The target is a DUF1259 domain-containing protein from Bacillales.

Target sequence: MDNFNTLCQQFGQILNGKPDIENGICPVELNRDFPVTIQGRPVRGNIETEIMFENLDQNGYALNRGVTVILEKEVPYFVHTLVKNGIIISALHSNWLYTKPNILYINFQSVEPPLTFAHKVAEALSTLRLSR

Starting binder sequence: MEKIKLTPEETEEQTKFLLREVDQIMKALKVIIKQSKKQGKSPEEYGKNIVNASIDEAEGLIDRNNIDLDFDYEYYRQKLLDIVEKNK

Predicted structure:
């Protein structure tokens, strides 16, 4: 899958993350740059910022999906940037109880060329503070 | 299976948490409505979908953790849906 692998590497580069290619799926995990506790305990692992594409078709369109962990104050600009670029936001929700700080998750999706999606998401991510 | 009972302090904390989440859903909804109108698109189906999915996730988190909390998800769902209706 040379075209897929090439697109997936470019996808990761645009997002500043390393793709972990698996069976026609190109996921990129990203880390946020702020500490989180759950029930007073520090989180050491990834707390679910993941951007991906799958089902790349012969016309260069893919199913693109993402979930971003986000602070309350970051929501308006992040949402604005995604929506102005035509990305569908499917949910805003919590995943964990008793967190400090308060964190939320935004799920989003599109059907479009994956690199187009990656550029739109990178723009939205630039409104956040990210950790590498 | 017995639900987890919260202290009055824990109940207040969880209620505030859900109210803050509802506030964030409302903020996101308002952005979506504004941008949909700028693009010449009706926000109705899109707005309804995000409201329902987001409230369902908020309730689901509490329910799957078996927490005994008296929070009126349907009141806040309808409050958010009214915003969509006003702006269709």
């Amino acid at each position: 899958m040379d075209n897929f692998n090439t697109l997936c590497q470019q996808f990761g580069q645009i997002l500043n993350g390393k793709p972990d290619i698996e069976n026609g799926i190109c996921p990129v995990e990203l880390n946020r740059d702020f500490p989180v506790t759950i029930q007073g305990r520090p989180v050491r692992g990834n707390i679910e910022t993941e951007i991906m594409f799958e089902n790349l078709d012969q016309n260069g369109y893919a199913l693109n999906r993402g979930v971003t962990v986000i602070l309350e104050k970051e929501v308006p600009y992040f949402v604005h940037t995604l929506v102005k670029n035509g990305i569908i936001i499917s949910a805003l929700h919590s995943n964990w109880l008793y967190t400090k700080p308060n964190i939320l998750y935004i799920n989003f999706q599109s059907v479009e060329p994956p690199l187009t999606f990656a550029h739109k998401v990178a723009e939205a991510l630039s409104t956040l503070r990210l950790s590498r | 299976m017995e639900k987890i009972k919260l202290t009055p302090e824990e109940t207040e904390e969880q209620t505030k948490f859900l109210l803050r989440e509802v506030d964030q859903i409302m903020k996101a909804l308002k952005v979506i409505i504004k941008q949909s109108k700028k693009q010449g698109k009706s926000p109705e189906e899109y707005g309804k979908n995000i409201v329902n999915a987001s409230i369902d996730e908020a309730e689901g988190l509490i329910d799957r953790n078996n927490i005994d909390l008296d929070f009126d998800y349907e009141y806040y769902r309808q409050k958010l849906l009214d915003i969509v209706e006003k702006n269709k």

All structures and binding effects described here are computed predictions, and none has been measured.

## Step 1: Positions 20 and 25

Q: What does Arg20→Asn + Ile25→Met do in the binder's first helix?

A: The pair is computed to be unfavorable, so the starting design remains the parent sequence. Arg20 forms a salt bridge with target Glu72, whereas neutral Asn offers only a hydrogen bond. Ile25 and Met25 both just graze target Leu92. The lost charge pairing is the likelier cause, though the two substitutions are not tested separately.

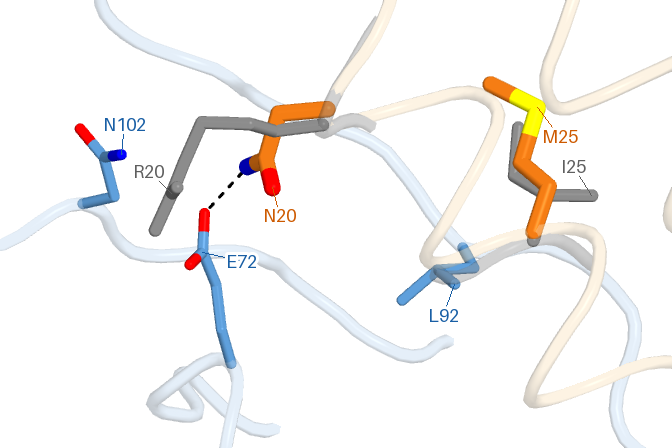
Arg20→Asn + Ile25→Met near target Glu72, Leu92 and Asn102, with old side chains gray, new ones orange and target residues blue. In every panel, a dashed line is a polar contact in that particular model; the text counts only contacts that most of the models share.

## Step 2: Position 35

Q: How does Gln35→Glu fare, farther along the first helix?

A: This variant is expected to be a stronger binder and becomes the parent sequence. Both side chains hydrogen-bond to target His80 and lie against Val83 and Lys84, so no new contact explains the gain. A negative charge may suit the neighborhood of that histidine and lysine.

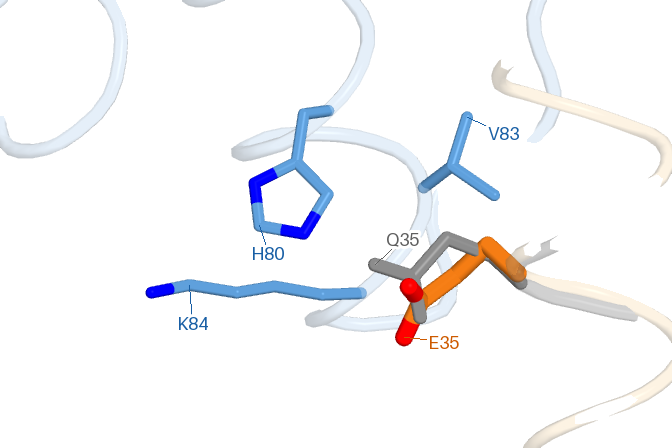
Gln35→Glu beside target His80, Val83 and Lys84.

## Step 3: Position 39

Q: What about Gln39→Glu, one helical turn later?

A: A weaker binder is expected, and Gln39 stays. It hydrogen-bonds to the backbone of target Val83 and Lys84, while Glu merely brushes Lys84. An amide can donate hydrogen bonds to backbone carbonyls and a carboxylate cannot, which probably accounts for the loss.

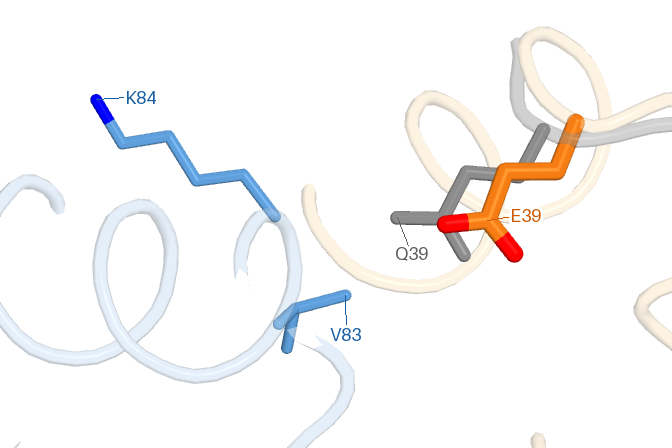
Gln39→Glu beside target Val83 and Lys84.

## Step 4: Position 61

Q: What follows from Leu61→Phe in the binder's second helix?

A: It is computed to be strongly unfavorable and is dropped. Leu61 rests on the target loop at Ser94, Asn95 and Leu97. Phe trades Ser94 for Trp96, and binder Glu21 loses a hydrogen bond to target Ser94. The ring may be too bulky to fit this loop without disturbing its neighbors.

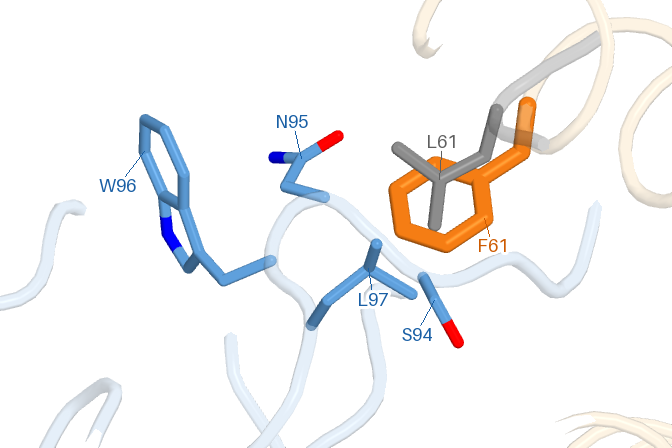
Leu61→Phe with target Ser94, Asn95, Trp96 and Leu97.

## Step 5: Position 24

Q: How does the binder respond to Gln24→Ile, midway along its first helix?

A: The substitution is computed to be roughly neutral, so the parent sequence keeps Gln24. Ile retains the contacts with target Glu72 and Leu104 and adds Val75 and Leu92. Reaching more hydrophobic residues does not by itself improve predicted binding.

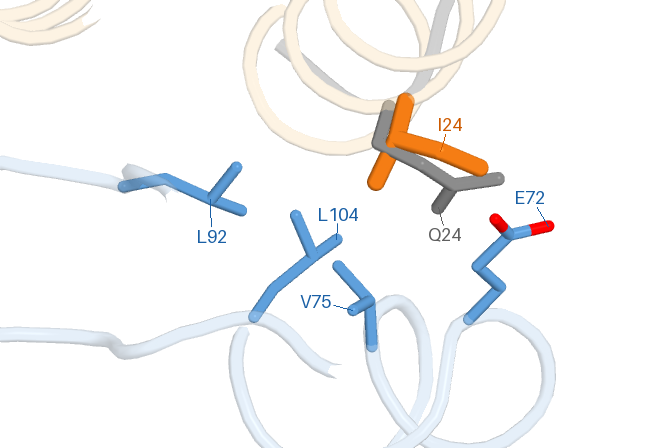
Gln24→Ile among target Glu72, Val75, Leu92 and Leu104.

## Step 6: Position 31

Q: What is the effect of Val31→Gln in the first helix?

A: The result is expected to be a weaker binder, and Val31 is retained. Both residues touch target Val79 and His80, and Gln adds a hydrogen bond to the backbone of Pro76. However, binder Glu35 loses its hydrogen bond to target His80, and binder Gln39 loses its bond to the backbone of target Val83. The longer, polar side chain seems to gain one bond at its neighbors' expense.

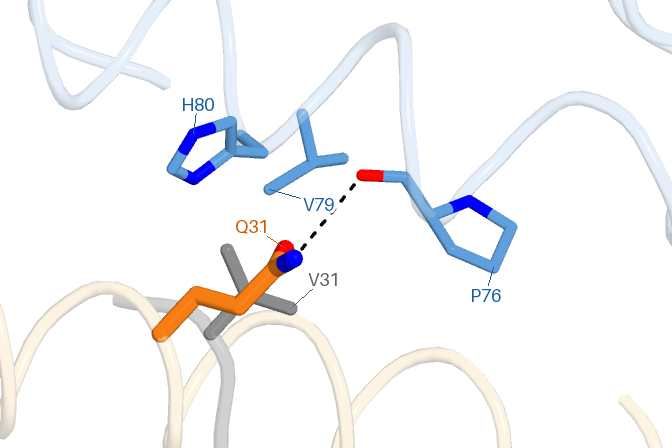
Val31→Gln near target Pro76, Val79 and His80.

## Step 7: Position 46

Q: Where does Tyr46→Gln, early in the second helix, leave the design?

A: It is computed to be favorable and joins Glu35 in the parent sequence. Gln still lies against target Ile88, although in this model it lacks the tyrosine's hydrogen bond to the Ile89 backbone. Binder Ile50 now reaches target Ala91, and binder Gln14 meets target Tyr98. A smaller residue may let the helix settle differently, but the local contacts alone do not explain the gain.

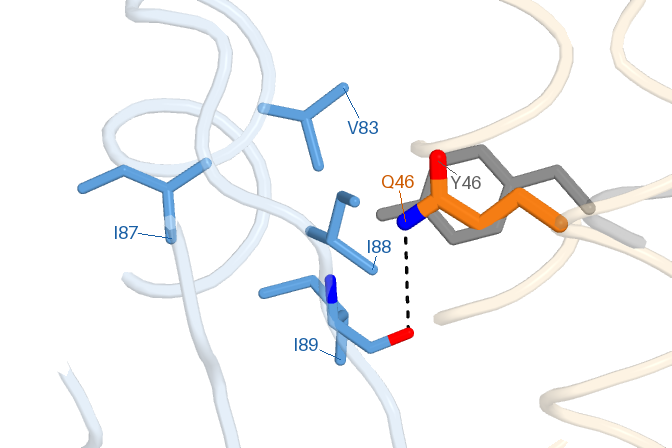
Tyr46→Gln with target Val83, Ile87, Ile88 and Ile89.

## Step 8: Position 50

Q: What comes of Ile50→Phe, on the next turn of that helix?

A: A stronger binder is expected, and Phe50 is carried forward. Ile covers Ile89 and Ala91 on a target strand, and Phe keeps both while extending to Leu92. The larger ring plausibly buries more of this hydrophobic patch.

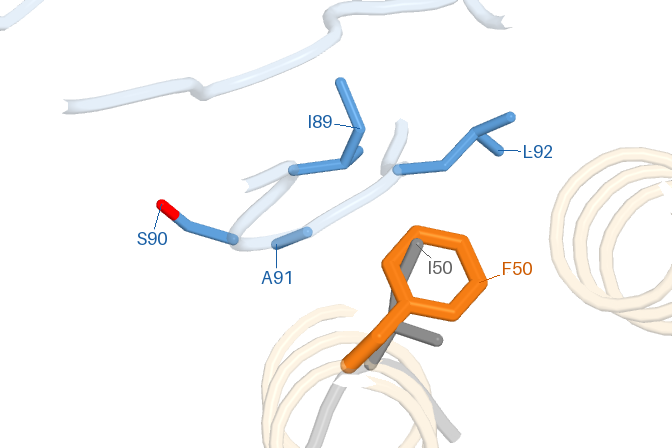
Ile50→Phe along target Ile89, Ser90, Ala91 and Leu92.

## Step 9: Position 57

Q: How does Glu57→Leu in the second helix compare with the parent sequence?

A: Binding is expected to be about the same, so Glu57 stays. Either side chain leans on target His93, which suggests that this contact does not need a negative charge. Binder Gln14 loses touch with target Tyr98, with no evident net cost.

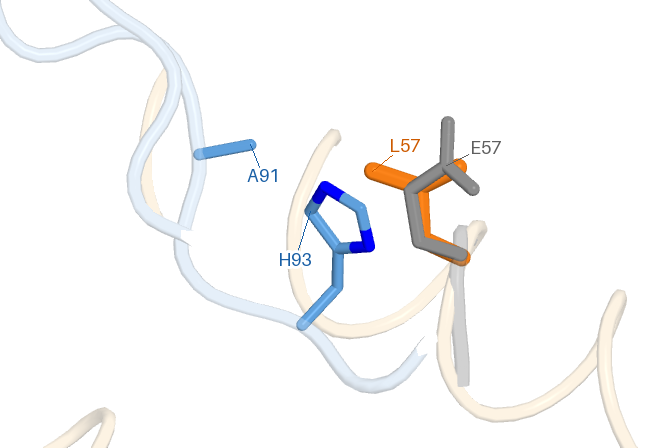
Glu57→Leu beside target Ala91 and His93.

## Step 10: Position 61

Q: What happens with Leu61→Trp in the second helix?

A: This variant is expected to be a much weaker binder and is set aside. Like Phe, Trp touches target Asn95, Trp96 and Leu97 but gives up Ser94. The first helix is affected too, with binder Phe17 shifting from target Leu97 to Ser94 and Asn102. Both aromatic variants point to limited room at this loop.

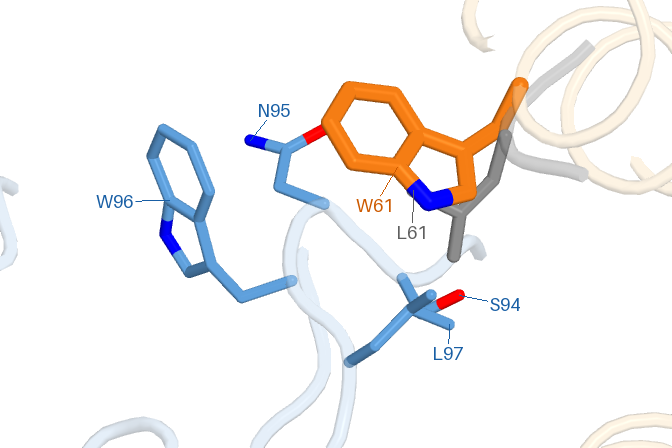
Leu61→Trp with target Ser94, Asn95, Trp96 and Leu97.

## Step 11: Positions 32 and 64

Q: What does Ile32→Thr + Arg64→Pro do, with one substitution in each helix?

A: Together they are computed to be strongly unfavorable, and neither is kept. Ile32 sits against target Ile89, while the smaller, polar Thr only skims Val83. Arg64 lightly touches target Asn95 and Ser94, and Pro makes no lasting contact. Lost hydrophobic packing and proline's tendency to break helices could both contribute, and their shares cannot be separated.

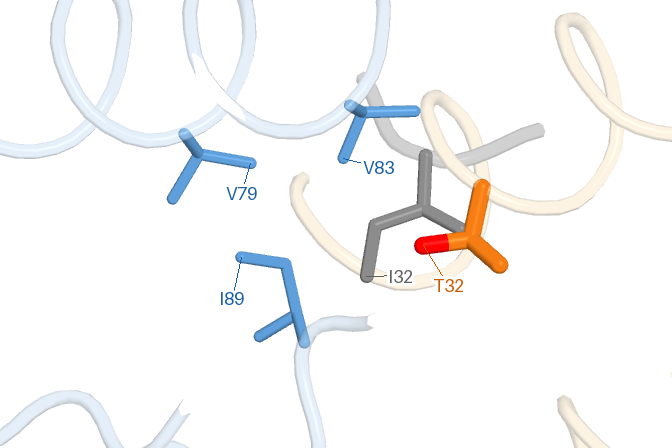
Ile32→Thr near target Val79, Val83 and Ile89.

## Step 12: Position 24

Q: How does Gln24→His fare in the first helix?

A: Its computed effect is about neutral, leaving the parent sequence as it is. His keeps the contacts with target Glu72 and Leu104, adds a hydrogen bond to Glu72 and reaches Leu92. As with Ile, extra contacts bring no clear benefit, so this position appears tolerant.

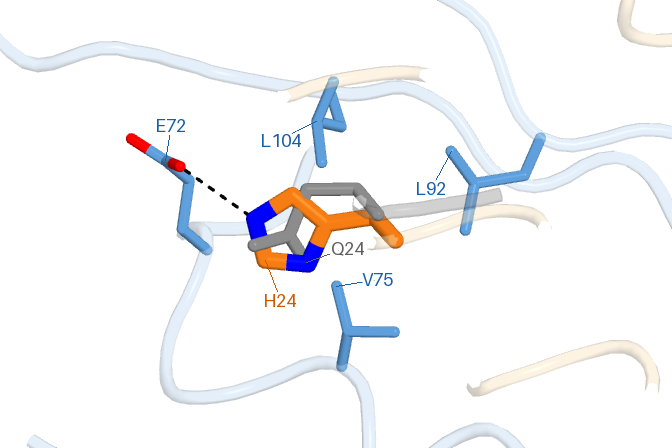
Gln24→His among target Glu72, Val75, Leu92 and Leu104.

## Step 13: Positions 32 and 67

Q: What about Ile32→Val + Ile67→Ala, in the first helix and a binder loop?

A: The combination is computed to be unfavorable, so both isoleucines remain. Val32, like Thr, loses target Ile89 and only grazes Val83. Ile67 brushes target Leu97 and Tyr98, and Ala keeps just the faint Leu97 contact. Position 32 may need isoleucine's full length, although trimming the loop residue could also matter.

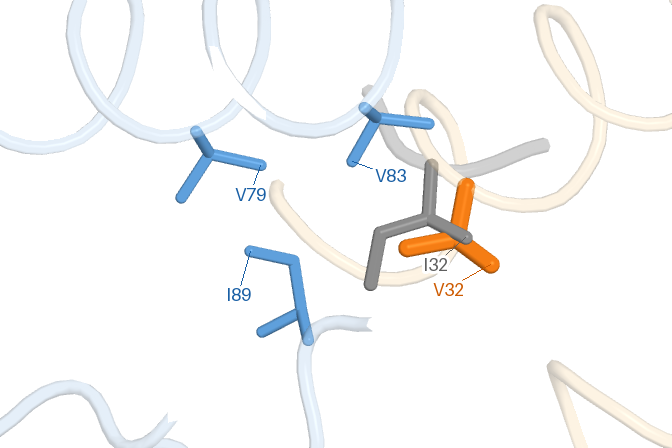
Ile32→Val near target Val79, Val83 and Ile89.

## Step 14: Positions 27 and 36

Q: What results from Lys27→Ile + Ser36→Leu, both in the first helix?

A: The design is expected to be a stronger binder, and both substitutions enter the parent sequence. Lys27 has no stable partner, whereas Ile meets target Pro76. Ser36 hardly reaches target Val83, whereas Leu packs against it. Wider hydrophobic coverage of the target helix probably outweighs the hydrogen bonds lost by binder Glu21, Gln39 and Gln46, though neither substitution can be credited alone.

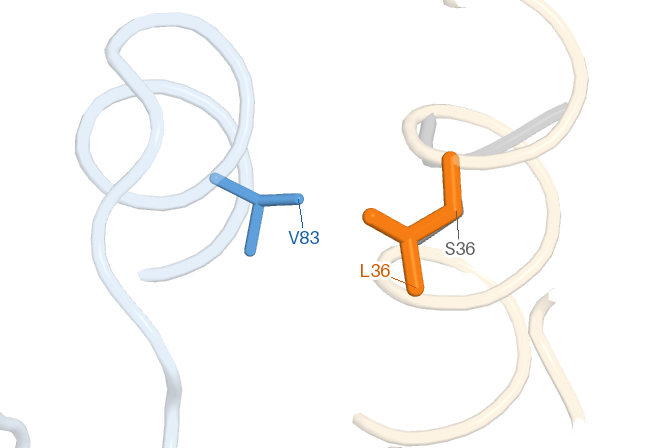
Ser36→Leu beside target Val83.

## Step 15: Position 50

Q: What is the effect of Phe50→Tyr in the second helix?

A: Predicted binding is essentially unchanged, and Phe50 stays. Both rings cover target Ile89, Ala91 and Leu92. The aromatic surface seems to be what counts, with the hydroxyl tolerated but finding no target partner.

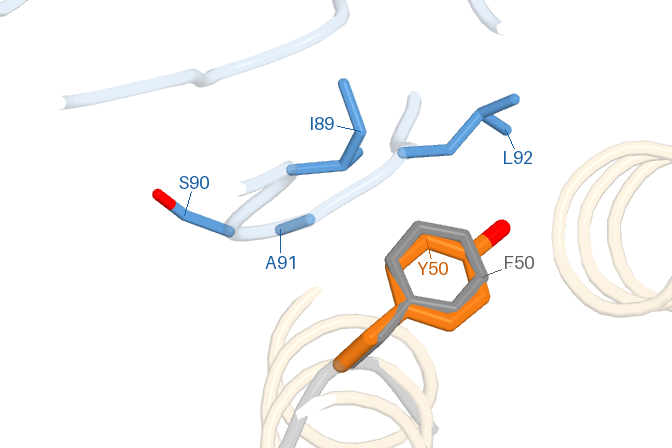
Phe50→Tyr along target Ile89, Ser90, Ala91 and Leu92.

## Step 16: Position 61

Q: How does the design respond to Leu61→Lys, later in that helix?

A: The substitution is computed to be unfavorable, so Leu61 is retained. In the current parent sequence, Leu touches target Ser94, Asn95, Trp96 and Leu97. Lys adds a hydrogen bond to Ser94 but loses Trp96, and binder Phe17 parts from target Leu97. A flexible chain may fit more easily than a ring, while its charge makes it a poor replacement for leucine's nonpolar surface.

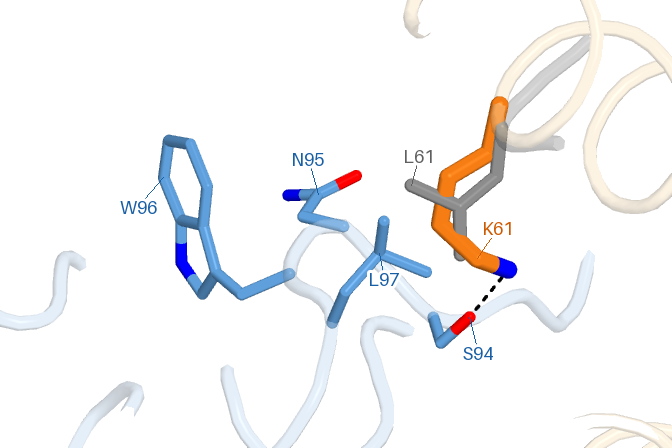
Leu61→Lys with target Ser94, Asn95, Trp96 and Leu97.

## Step 17: Position 35

Q: What comes of Glu35→Asp in the first helix?

A: A binder of similar strength is expected, and the parent sequence keeps Glu35. Asp preserves the hydrogen bond to target His80 and the packing against His80 and Val83. Together with the Gln comparison, this suggests that charge matters more here than length.

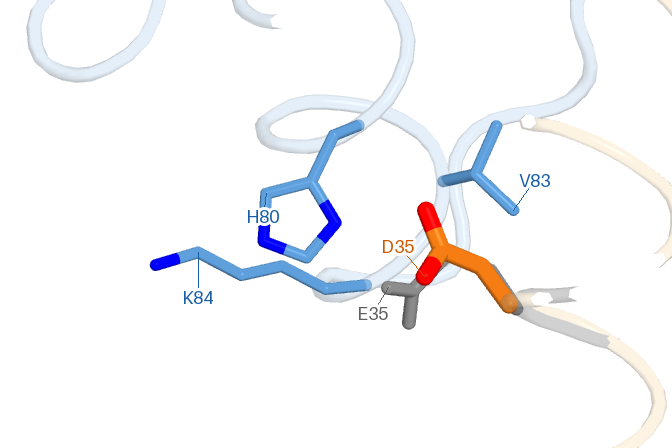
Glu35→Asp beside target His80, Val83 and Lys84.

## The resulting design

The best design of the series carries Lys27→Ile + Gln35→Glu + Ser36→Leu + Tyr46→Gln + Ile50→Phe. It is expected to be a much stronger binder than the starting design, and its interface is predicted with confidence.

Final binder sequence: MEKIKLTPEETEEQTKFLLREVDQIMIALKVIIKELKKQGKSPEEQGKNFVNASIDEAEGLIDRNNIDLDFDYEYYRQKLLDIVEKNK

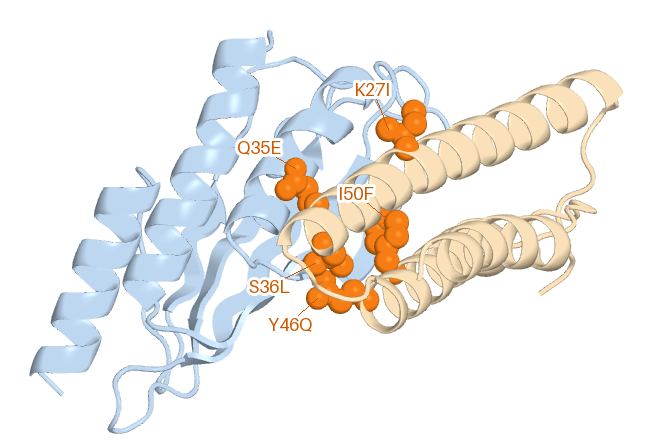
The whole final complex, with the target pale blue, the binder pale orange and side chains that differ from the start as orange spheres.

## What this target wants

Along the target helix, the predictions favor aliphatic binder residues: Ile27, Val31, Ile32 and Leu36 together cover target Pro76, Val79, His80 and Val83. Of these, only position 31 is tested alone. They also favor Glu or Asp at binder position 35, facing target His80, and Gln over Glu at position 39, where the partner is the target backbone.

On the target strand, the predictions favor Phe or Tyr at binder position 50, spanning target Ile89, Ala91 and Leu92, and Gln over Tyr at position 46. Against the target loop from Ser94 to Leu97, Leu is the best residue tried at binder position 61. Binder Arg20, near target Glu72, is probably worth keeping, while binder positions 24 and 57 tolerate the alternatives tried.

The predictions argue most strongly against large rings at binder position 61 and against Thr32 combined with a helical proline at 64. They also disfavor Lys61, Gln31, and Val32 combined with Ala67. An added hydrogen bond is not enough to justify a substitution, since the modelled gains seem to follow size, hydrophobic fit and charge.